Designing a minibinder for UPF0102 protein TAGGR_1380

A phenylalanine sits in a loop of the bacterial UPF0102 protein TAGGR_1380, near a helix bearing lysines, a leucine, a tyrosine and a cysteine. This protein is the target for a 64-residue minibinder.

Target sequence: MGRIDTGKEGEKLAIDYLLARGYKILEKNFRTNFGEIDIIAKHGKYIVIIEVKRRISENFGSPEIAVNQRKQEKLKKLALYYLCKLGKDYPVRFDVIAIKDKQIVHIENAFY

Starting binder: MFEVRIDKMKNLAIVFDPNGKEYKFKPSKESIKEVEKILKSSGSISSREIMRKVMKVLIENPIQ

Here is the predicted structure of the unmutated complex.
């Protein structure tokens, strides 16, 4: 049984999971010269910034769903940039979706 | 309200969101000058549009 290890297949699983749960997908792979956001979605009042973690091994890296401090700072700056492009203010949430053998773990409010 | 502070000696820009949260950037000298130009020429444009322009400079011209 193969892992989902391509960016496209992992992203598709995450997108399908989110759509099934009432999220609206606003951006996929939002890229800037500063960095990128895997998924930007809207859920209720929130703009949700989503980091997709792939290549989760049962033997190693299982608790590797944490986002390191440098990446958190980068994502927060990118989120601010995206918010500045919108017509009104939204509360922002930072989530992680971890994919392990086609199973999804969704951590809401993974950091602030 | 958004706020921007710049320190041209240290090539530092600090953006504050409406909740007072700090976002620190280390832009190039060229980017600092561009941010300064946007802030000085802000006349009748909205605070949000000013911030959009500032953020575009800081994000799309990464630190050297």

Every structure and every shift in binding here comes from computation, not experiment. Each trial mutates the parent sequence, meaning the best binder so far, and is compared with it. The starting binder has no reliable placement on the target, so its contacts are unknown.

Trial 1. What does K10N+Y23H do? It removes a positive charge from a binder loop and shrinks an aromatic ring in the third strand. Result: The variant ranks about the same and is not kept. Its placement remains uncertain.

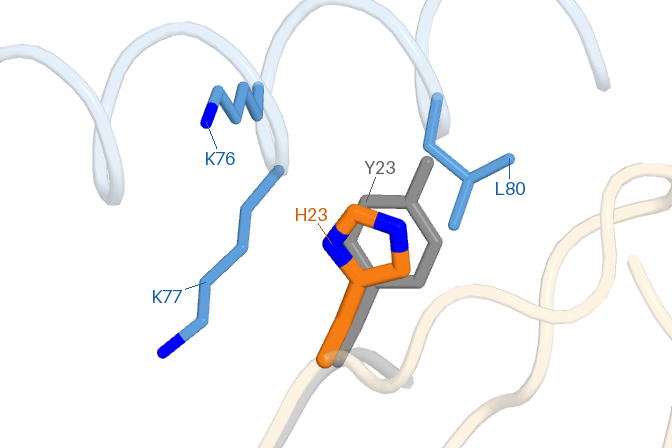
Y23H with target Lys76, Lys77 and Leu80; close-ups show old side chains in gray, new ones in orange and target residues in blue. The close-ups each come from a single predicted structure, whose polar contacts are dashed; only those that persist from model to model count as bonds in the text.

Trial 2. How does R48L+M55Y+I59L fare? In the second helix, it trades a charge for leucine, adds an aromatic ring and shifts a branch point. Result: It ranks worse, with no dependable pose to explain why.

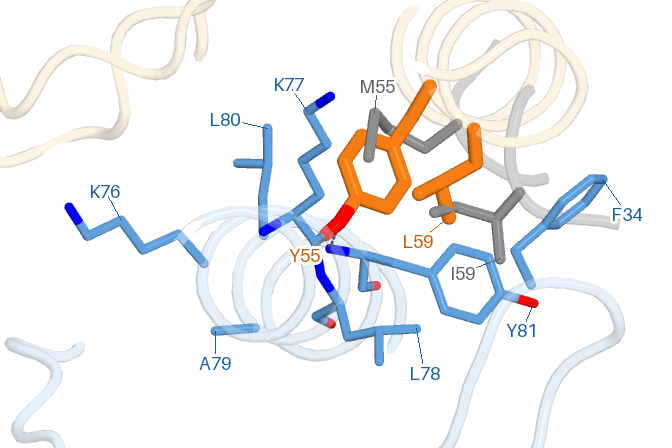
I59L and M55Y with target Phe34 and the stretch from Lys76 to Tyr81.

Trial 3. What follows from K24P+I59V, which puts rigid proline in the third strand and shortens a second-helix side chain? Result: The pair is predicted to bind worse. The binder is still not reliably placed, so neither mutation can be singled out.

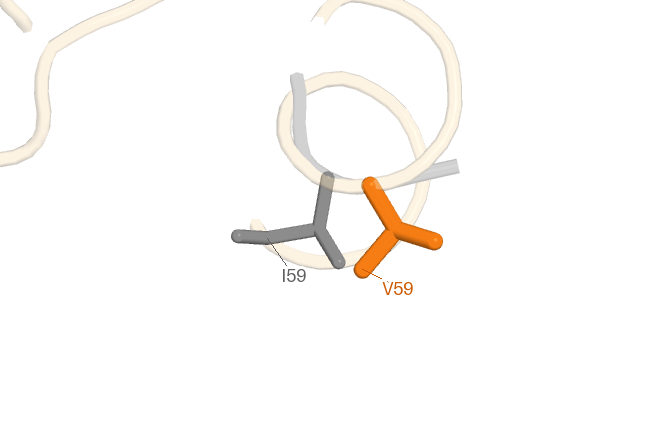
I59V, with the old binder laid onto the new pose and no target residue close enough to draw.

Trial 4. What happens when M51R+I59P replaces two hydrophobic residues in the second helix? Result: This is a poorer predicted binder, again without a clear pose. Proline may disrupt the helix, though arginine could also be responsible.

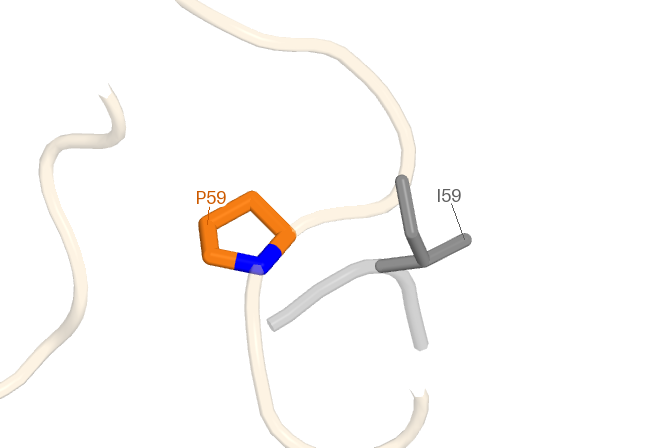
I59P, with the old binder overlaid on the new pose and no target residue in range.

Trial 5. Where does Y23M+R48N+E60Y lead? The third strand loses a ring, while the second helix gains one and sheds two charges. Result: The mutations are expected to reduce affinity. There are no trustworthy contacts to interpret.

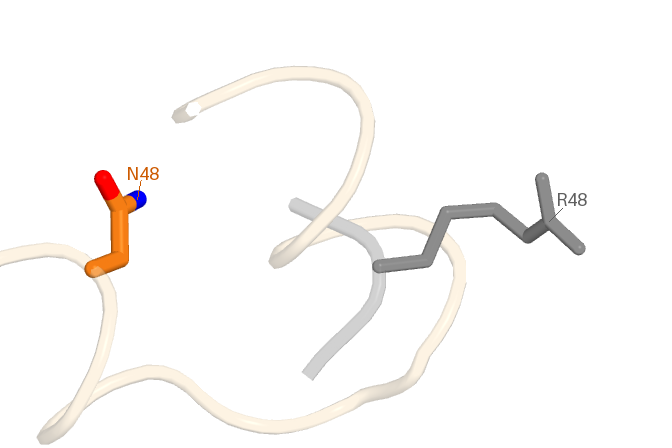
R48N, with the old binder laid onto the new pose and no target residue near enough to show.

Trial 6. What about K24P+F25W+E60D, combining proline and a larger ring in the third strand with a shorter acid in the second helix? Result: It ranks better and becomes the parent sequence, now with a credible pose. Binder Trp25 packs against target Phe34 and Lys77, while Pro24 and Asp60 make backbone hydrogen bonds to target Lys77 and Asn33, respectively. Tryptophan's broad face plausibly suits both an aromatic ring and a lysine's hydrocarbon stem. K24P also appears in trial 3, so it is no guarantee by itself.

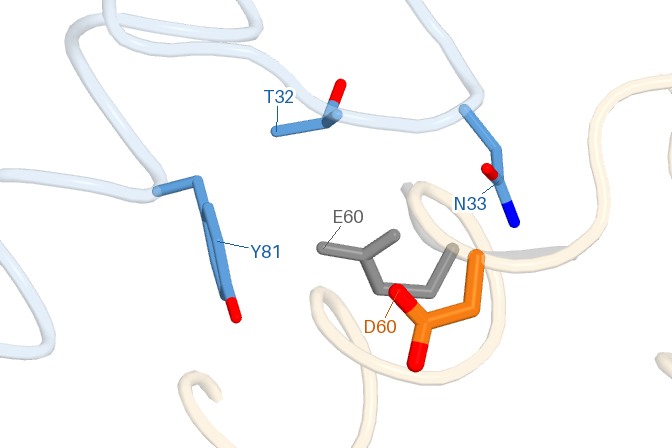
E60D with target Thr32, Asn33 and Tyr81.

Trial 7. What does P24Y+M55F+P62I bring? Binder Pro24 hydrogen-bonds to target Lys77, Met55 rests on target Leu80 and Tyr81, and loop residue Pro62 lies against target Asn33 and Phe34. Result: Predicted binding is far worse, and the pose becomes uncertain. Losing two prolines may loosen the backbone, or a stiff ring may fit less well than flexible methionine.

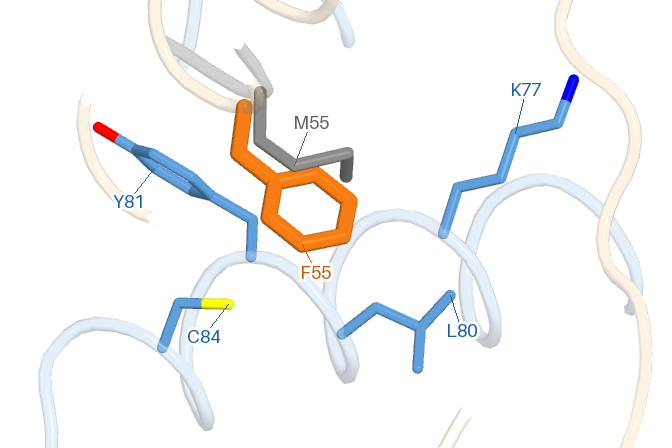
M55F with target Lys77, Leu80, Tyr81 and Cys84.

Trial 8. How does W25L+P62Y compare? Both old residues touch target Phe34, with Trp25 also reaching target Lys77 and Pro62 target Asn33. Result: It ranks far worse and cannot be placed reliably. Leucine may cover too little surface, or tyrosine may crowd the target loop.

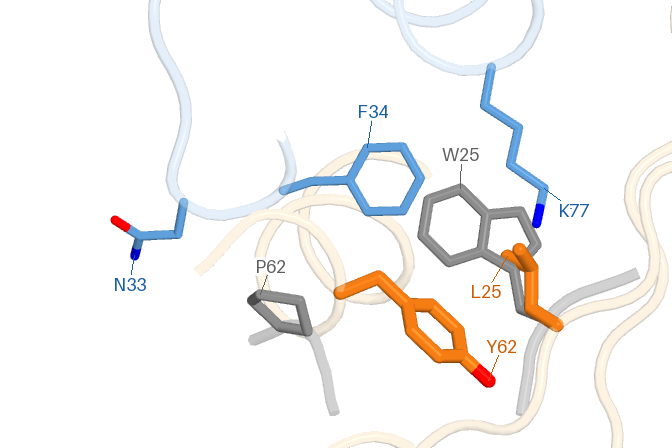
P62Y and W25L, laid onto the earlier design's pose, with target Asn33, Phe34 and Lys77.

Trial 9. What comes of R52H+K56L in the second helix? Binder Arg52 lies against target Cys84 and Lys85, while Lys56 only grazes target Tyr81. Result: The variant is a poorer predicted binder with no settled pose. Histidine may lack arginine's reach, although both mutations also remove positive charge.

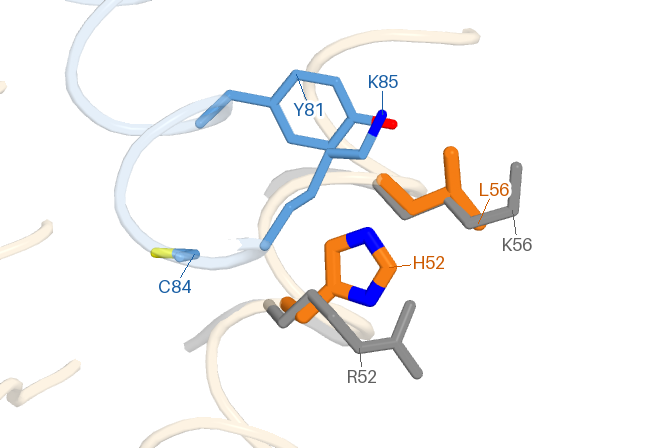
R52H and K56L with target Tyr81, Cys84 and Lys85.

Trial 10. What is the effect of M1S+M9E? These binder loop methionines make no lasting contact with the target. Result: The variant is predicted to bind far better and becomes the parent sequence. Neither Ser1 nor Glu9 holds a contact, so the interface does not explain the gain. Polar residues may suit these loops, or added negative charge may complement the lysine-rich site.

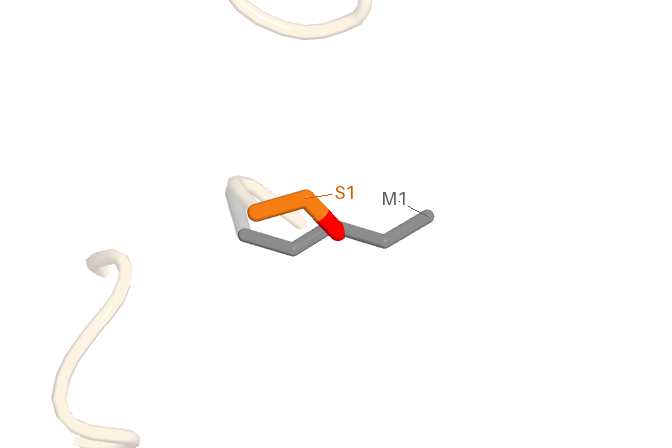
M1S, with no target residue close enough to draw.

Trial 11. How does the binder respond to P24D+D60H? Pro24 and Asp60 make the backbone hydrogen bonds to target Lys77 and Asn33. Result: It ranks far worse, and no clear pose survives. Side chains can influence backbone bonds by shaping the chain, which may be happening here.

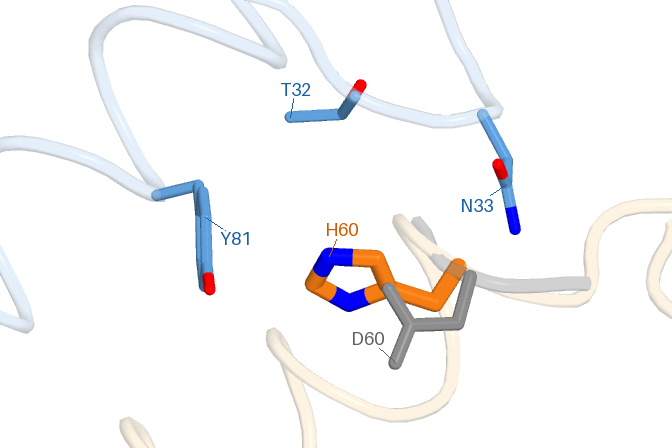
D60H with target Thr32, Asn33 and Tyr81.

Trial 12. What does F2M+K33E change? Binder Phe2, in a loop, touches target Cys84; binder Lys33, in the first helix, has no persistent target contact. Result: The pair is expected to enhance affinity and is carried forward. Met2 reaches target Leu80 as well as Cys84, while binder Met51 loses its packing on target Cys84 and Arg52 on target Lys85. Flexible methionine may fit this hydrophobic patch better, but Glu33, though still without contacts, could help through charge.

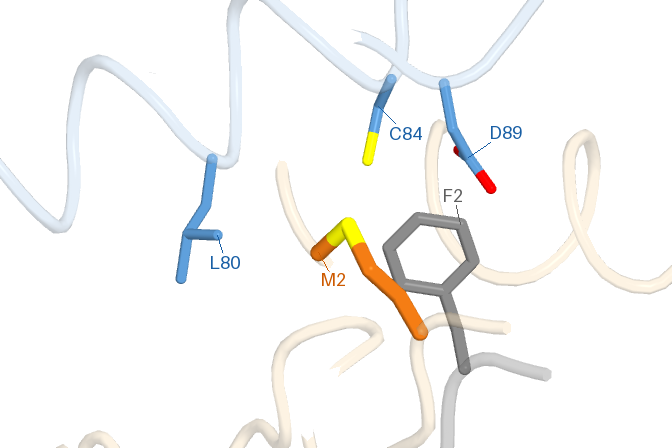
F2M with target Leu80, Cys84 and Asp89.

Trial 13. What happens with K56S+I59L+D60N? Binder Lys56 brushes target Tyr81, and Asp60 bonds to target Asn33. Ile59 packs against target Thr32, Phe34 and Tyr81, with a backbone-to-backbone hydrogen bond to Phe34. Result: This is a far poorer predicted binder. Ser56 and Asn60 keep their predecessors' contacts, but Leu59 loses Thr32 and the hydrogen bond, and binder Pro62 slips off target Asn33. Leucine branches farther from the backbone than isoleucine, which may disturb the fit.

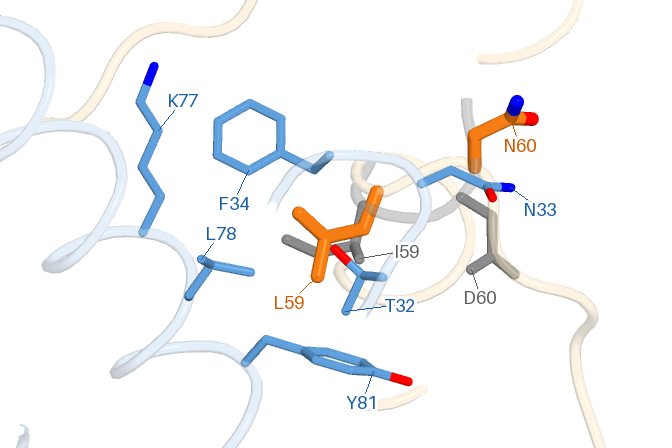
I59L and D60N with target Thr32, Asn33, Phe34, Lys77, Leu78 and Tyr81.

Trial 14. How does Y23R+M51R turn out? Binder Tyr23 lies against target Lys76, Lys77 and Leu80, and Met51 only skims target Cys84. Result: The variant ranks far worse, with its placement in doubt. Repulsion between the new arginines and the target's lysines is a plausible cause.

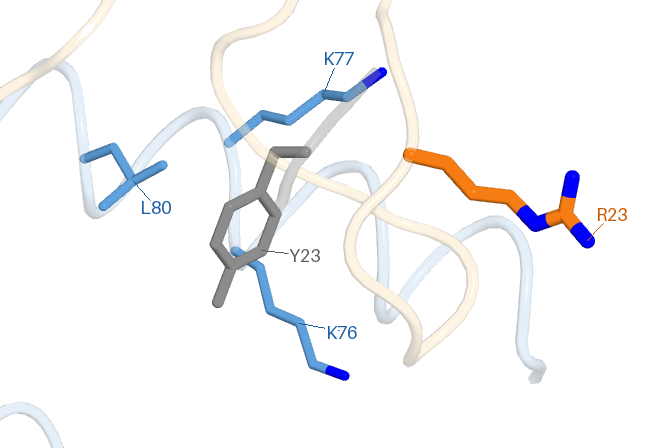
Y23R, laid onto the earlier design's pose, with target Lys76, Lys77 and Leu80.

Trial 15. And Y23H+I59V? Binder Tyr23 touches target Lys76, Lys77 and Leu80, while Ile59 meets target Thr32, Phe34 and Tyr81. Result: It is a better predicted binder and becomes the parent sequence. Both smaller residues keep those contacts, including the backbone bond to Phe34, though binder Arg48 loses touch with target Gly87. Histidine preserves a flat ring and valine a branch beside the backbone, but the contacts do not explain the gain. Neither mutation brings improvement in trial 1 or 3, so context seems to matter.

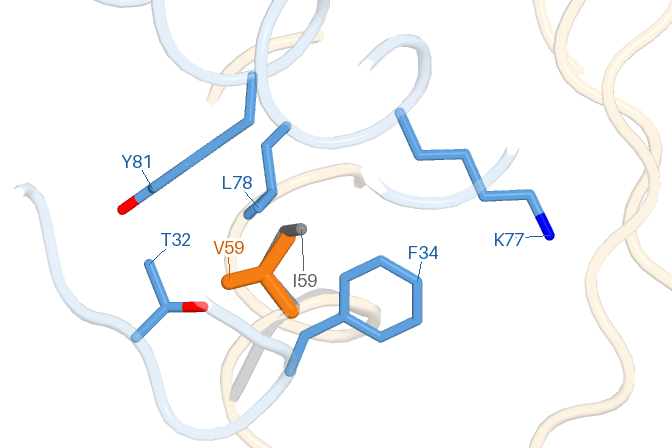
I59V with target Thr32, Phe34, Lys77, Leu78 and Tyr81.

Trial 16. What does P18T+S47N do? Binder Pro18, in a loop, grazes target Leu80, and Ser47, in the second helix, has no steady partner. Result: Predicted binding is essentially unchanged, and the parent sequence stays. Thr18 brushes target Asp89, and Asn47 remains unengaged. Binder Arg48 trades packing on target Lys88 for packing and a hydrogen bond at target Gly87, and Met55 gains target Cys84. These shifts may offset one another.

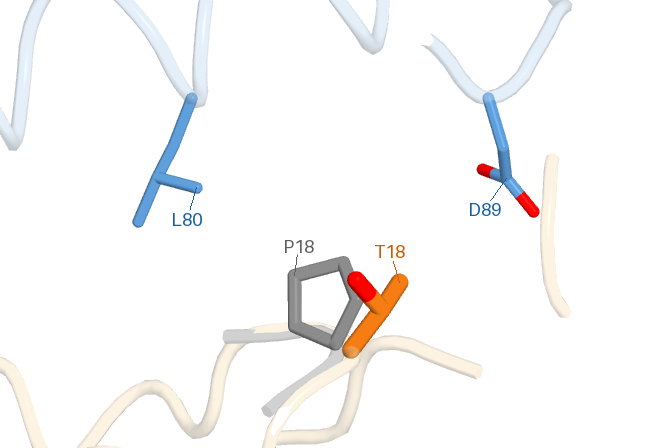
P18T with target Leu80 and Asp89.

Trial 17. What follows when D17N+R52Q neutralizes two charges? Binder Asp17, in the second strand, packs against target Leu80, and Arg52 against target Cys84. Result: The variant is predicted to bind far worse. Both contacts persist, and Gln52 even adds a hydrogen bond to the Cys84 backbone. However, binder His23 loses target Lys77, and Arg48, while regaining target Gly87, loses its packing on target Lys88 and its salt bridge to target Asp89. These indirect losses may outweigh the new bond.

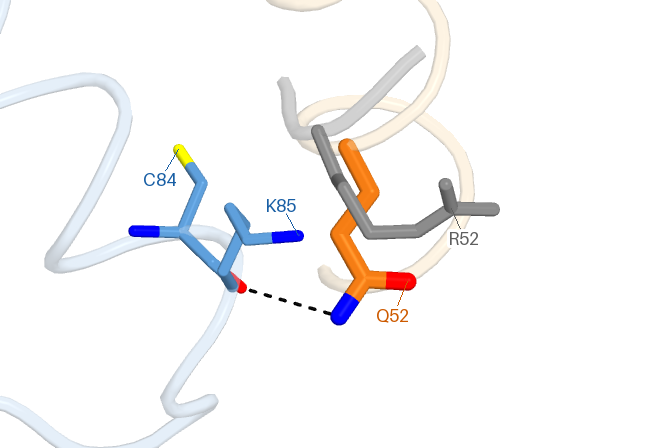
R52Q with target Cys84 and Lys85.

The best design comes from trial 15 and also carries the mutations of trials 6, 10 and 12. It ranks far better than the start and has a confidently modelled interface.

Final binder: SMEVRIDKEKNLAIVFDPNGKEHPWKPSKESIEEVEKILKSSGSISSREIMRKVMKVLVDNPIQ

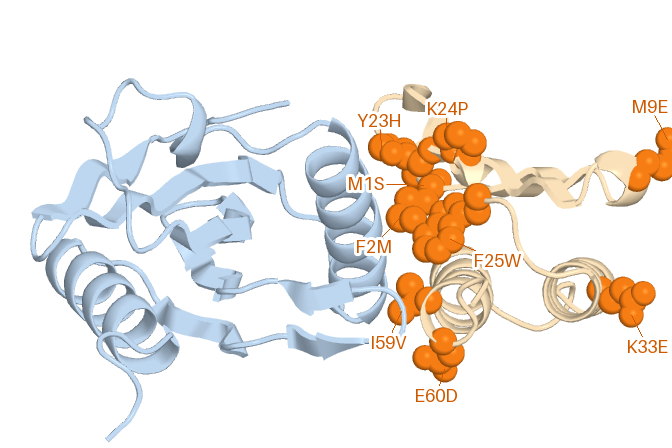
The final complex, with the target pale blue, the binder pale orange and side chains that differ from the start as orange spheres.

What does this target want? The predictions favor close packing around its Phe34: a broad ring at binder position 25, proline at 62 and a compact, beta-branched residue at 59, which also meets target Thr32 and Tyr81. Backbone hydrogen bonds from binder Pro24, Val59 and Asp60 support this arrangement. Along the target helix, they favor a small ring at binder position 23 against Lys76, Lys77 and Leu80, and flexible methionines at 2 and 55 over Leu80, Tyr81 and Cys84. Binder Asp17 and Arg52 appear worth keeping, as does Arg48 for its salt bridge to target Asp89.

Away from the interface, the favored designs have serine at binder position 1 and glutamates at 9 and 33. The predictions argue against leucine at 59, rings at 55, replacing Pro24 or Pro62, and more positive charge near the target's lysines, where binder Lys21 already sits close to target Lys76. Because every trial combines mutations, these preferences are inferences about the individual positions.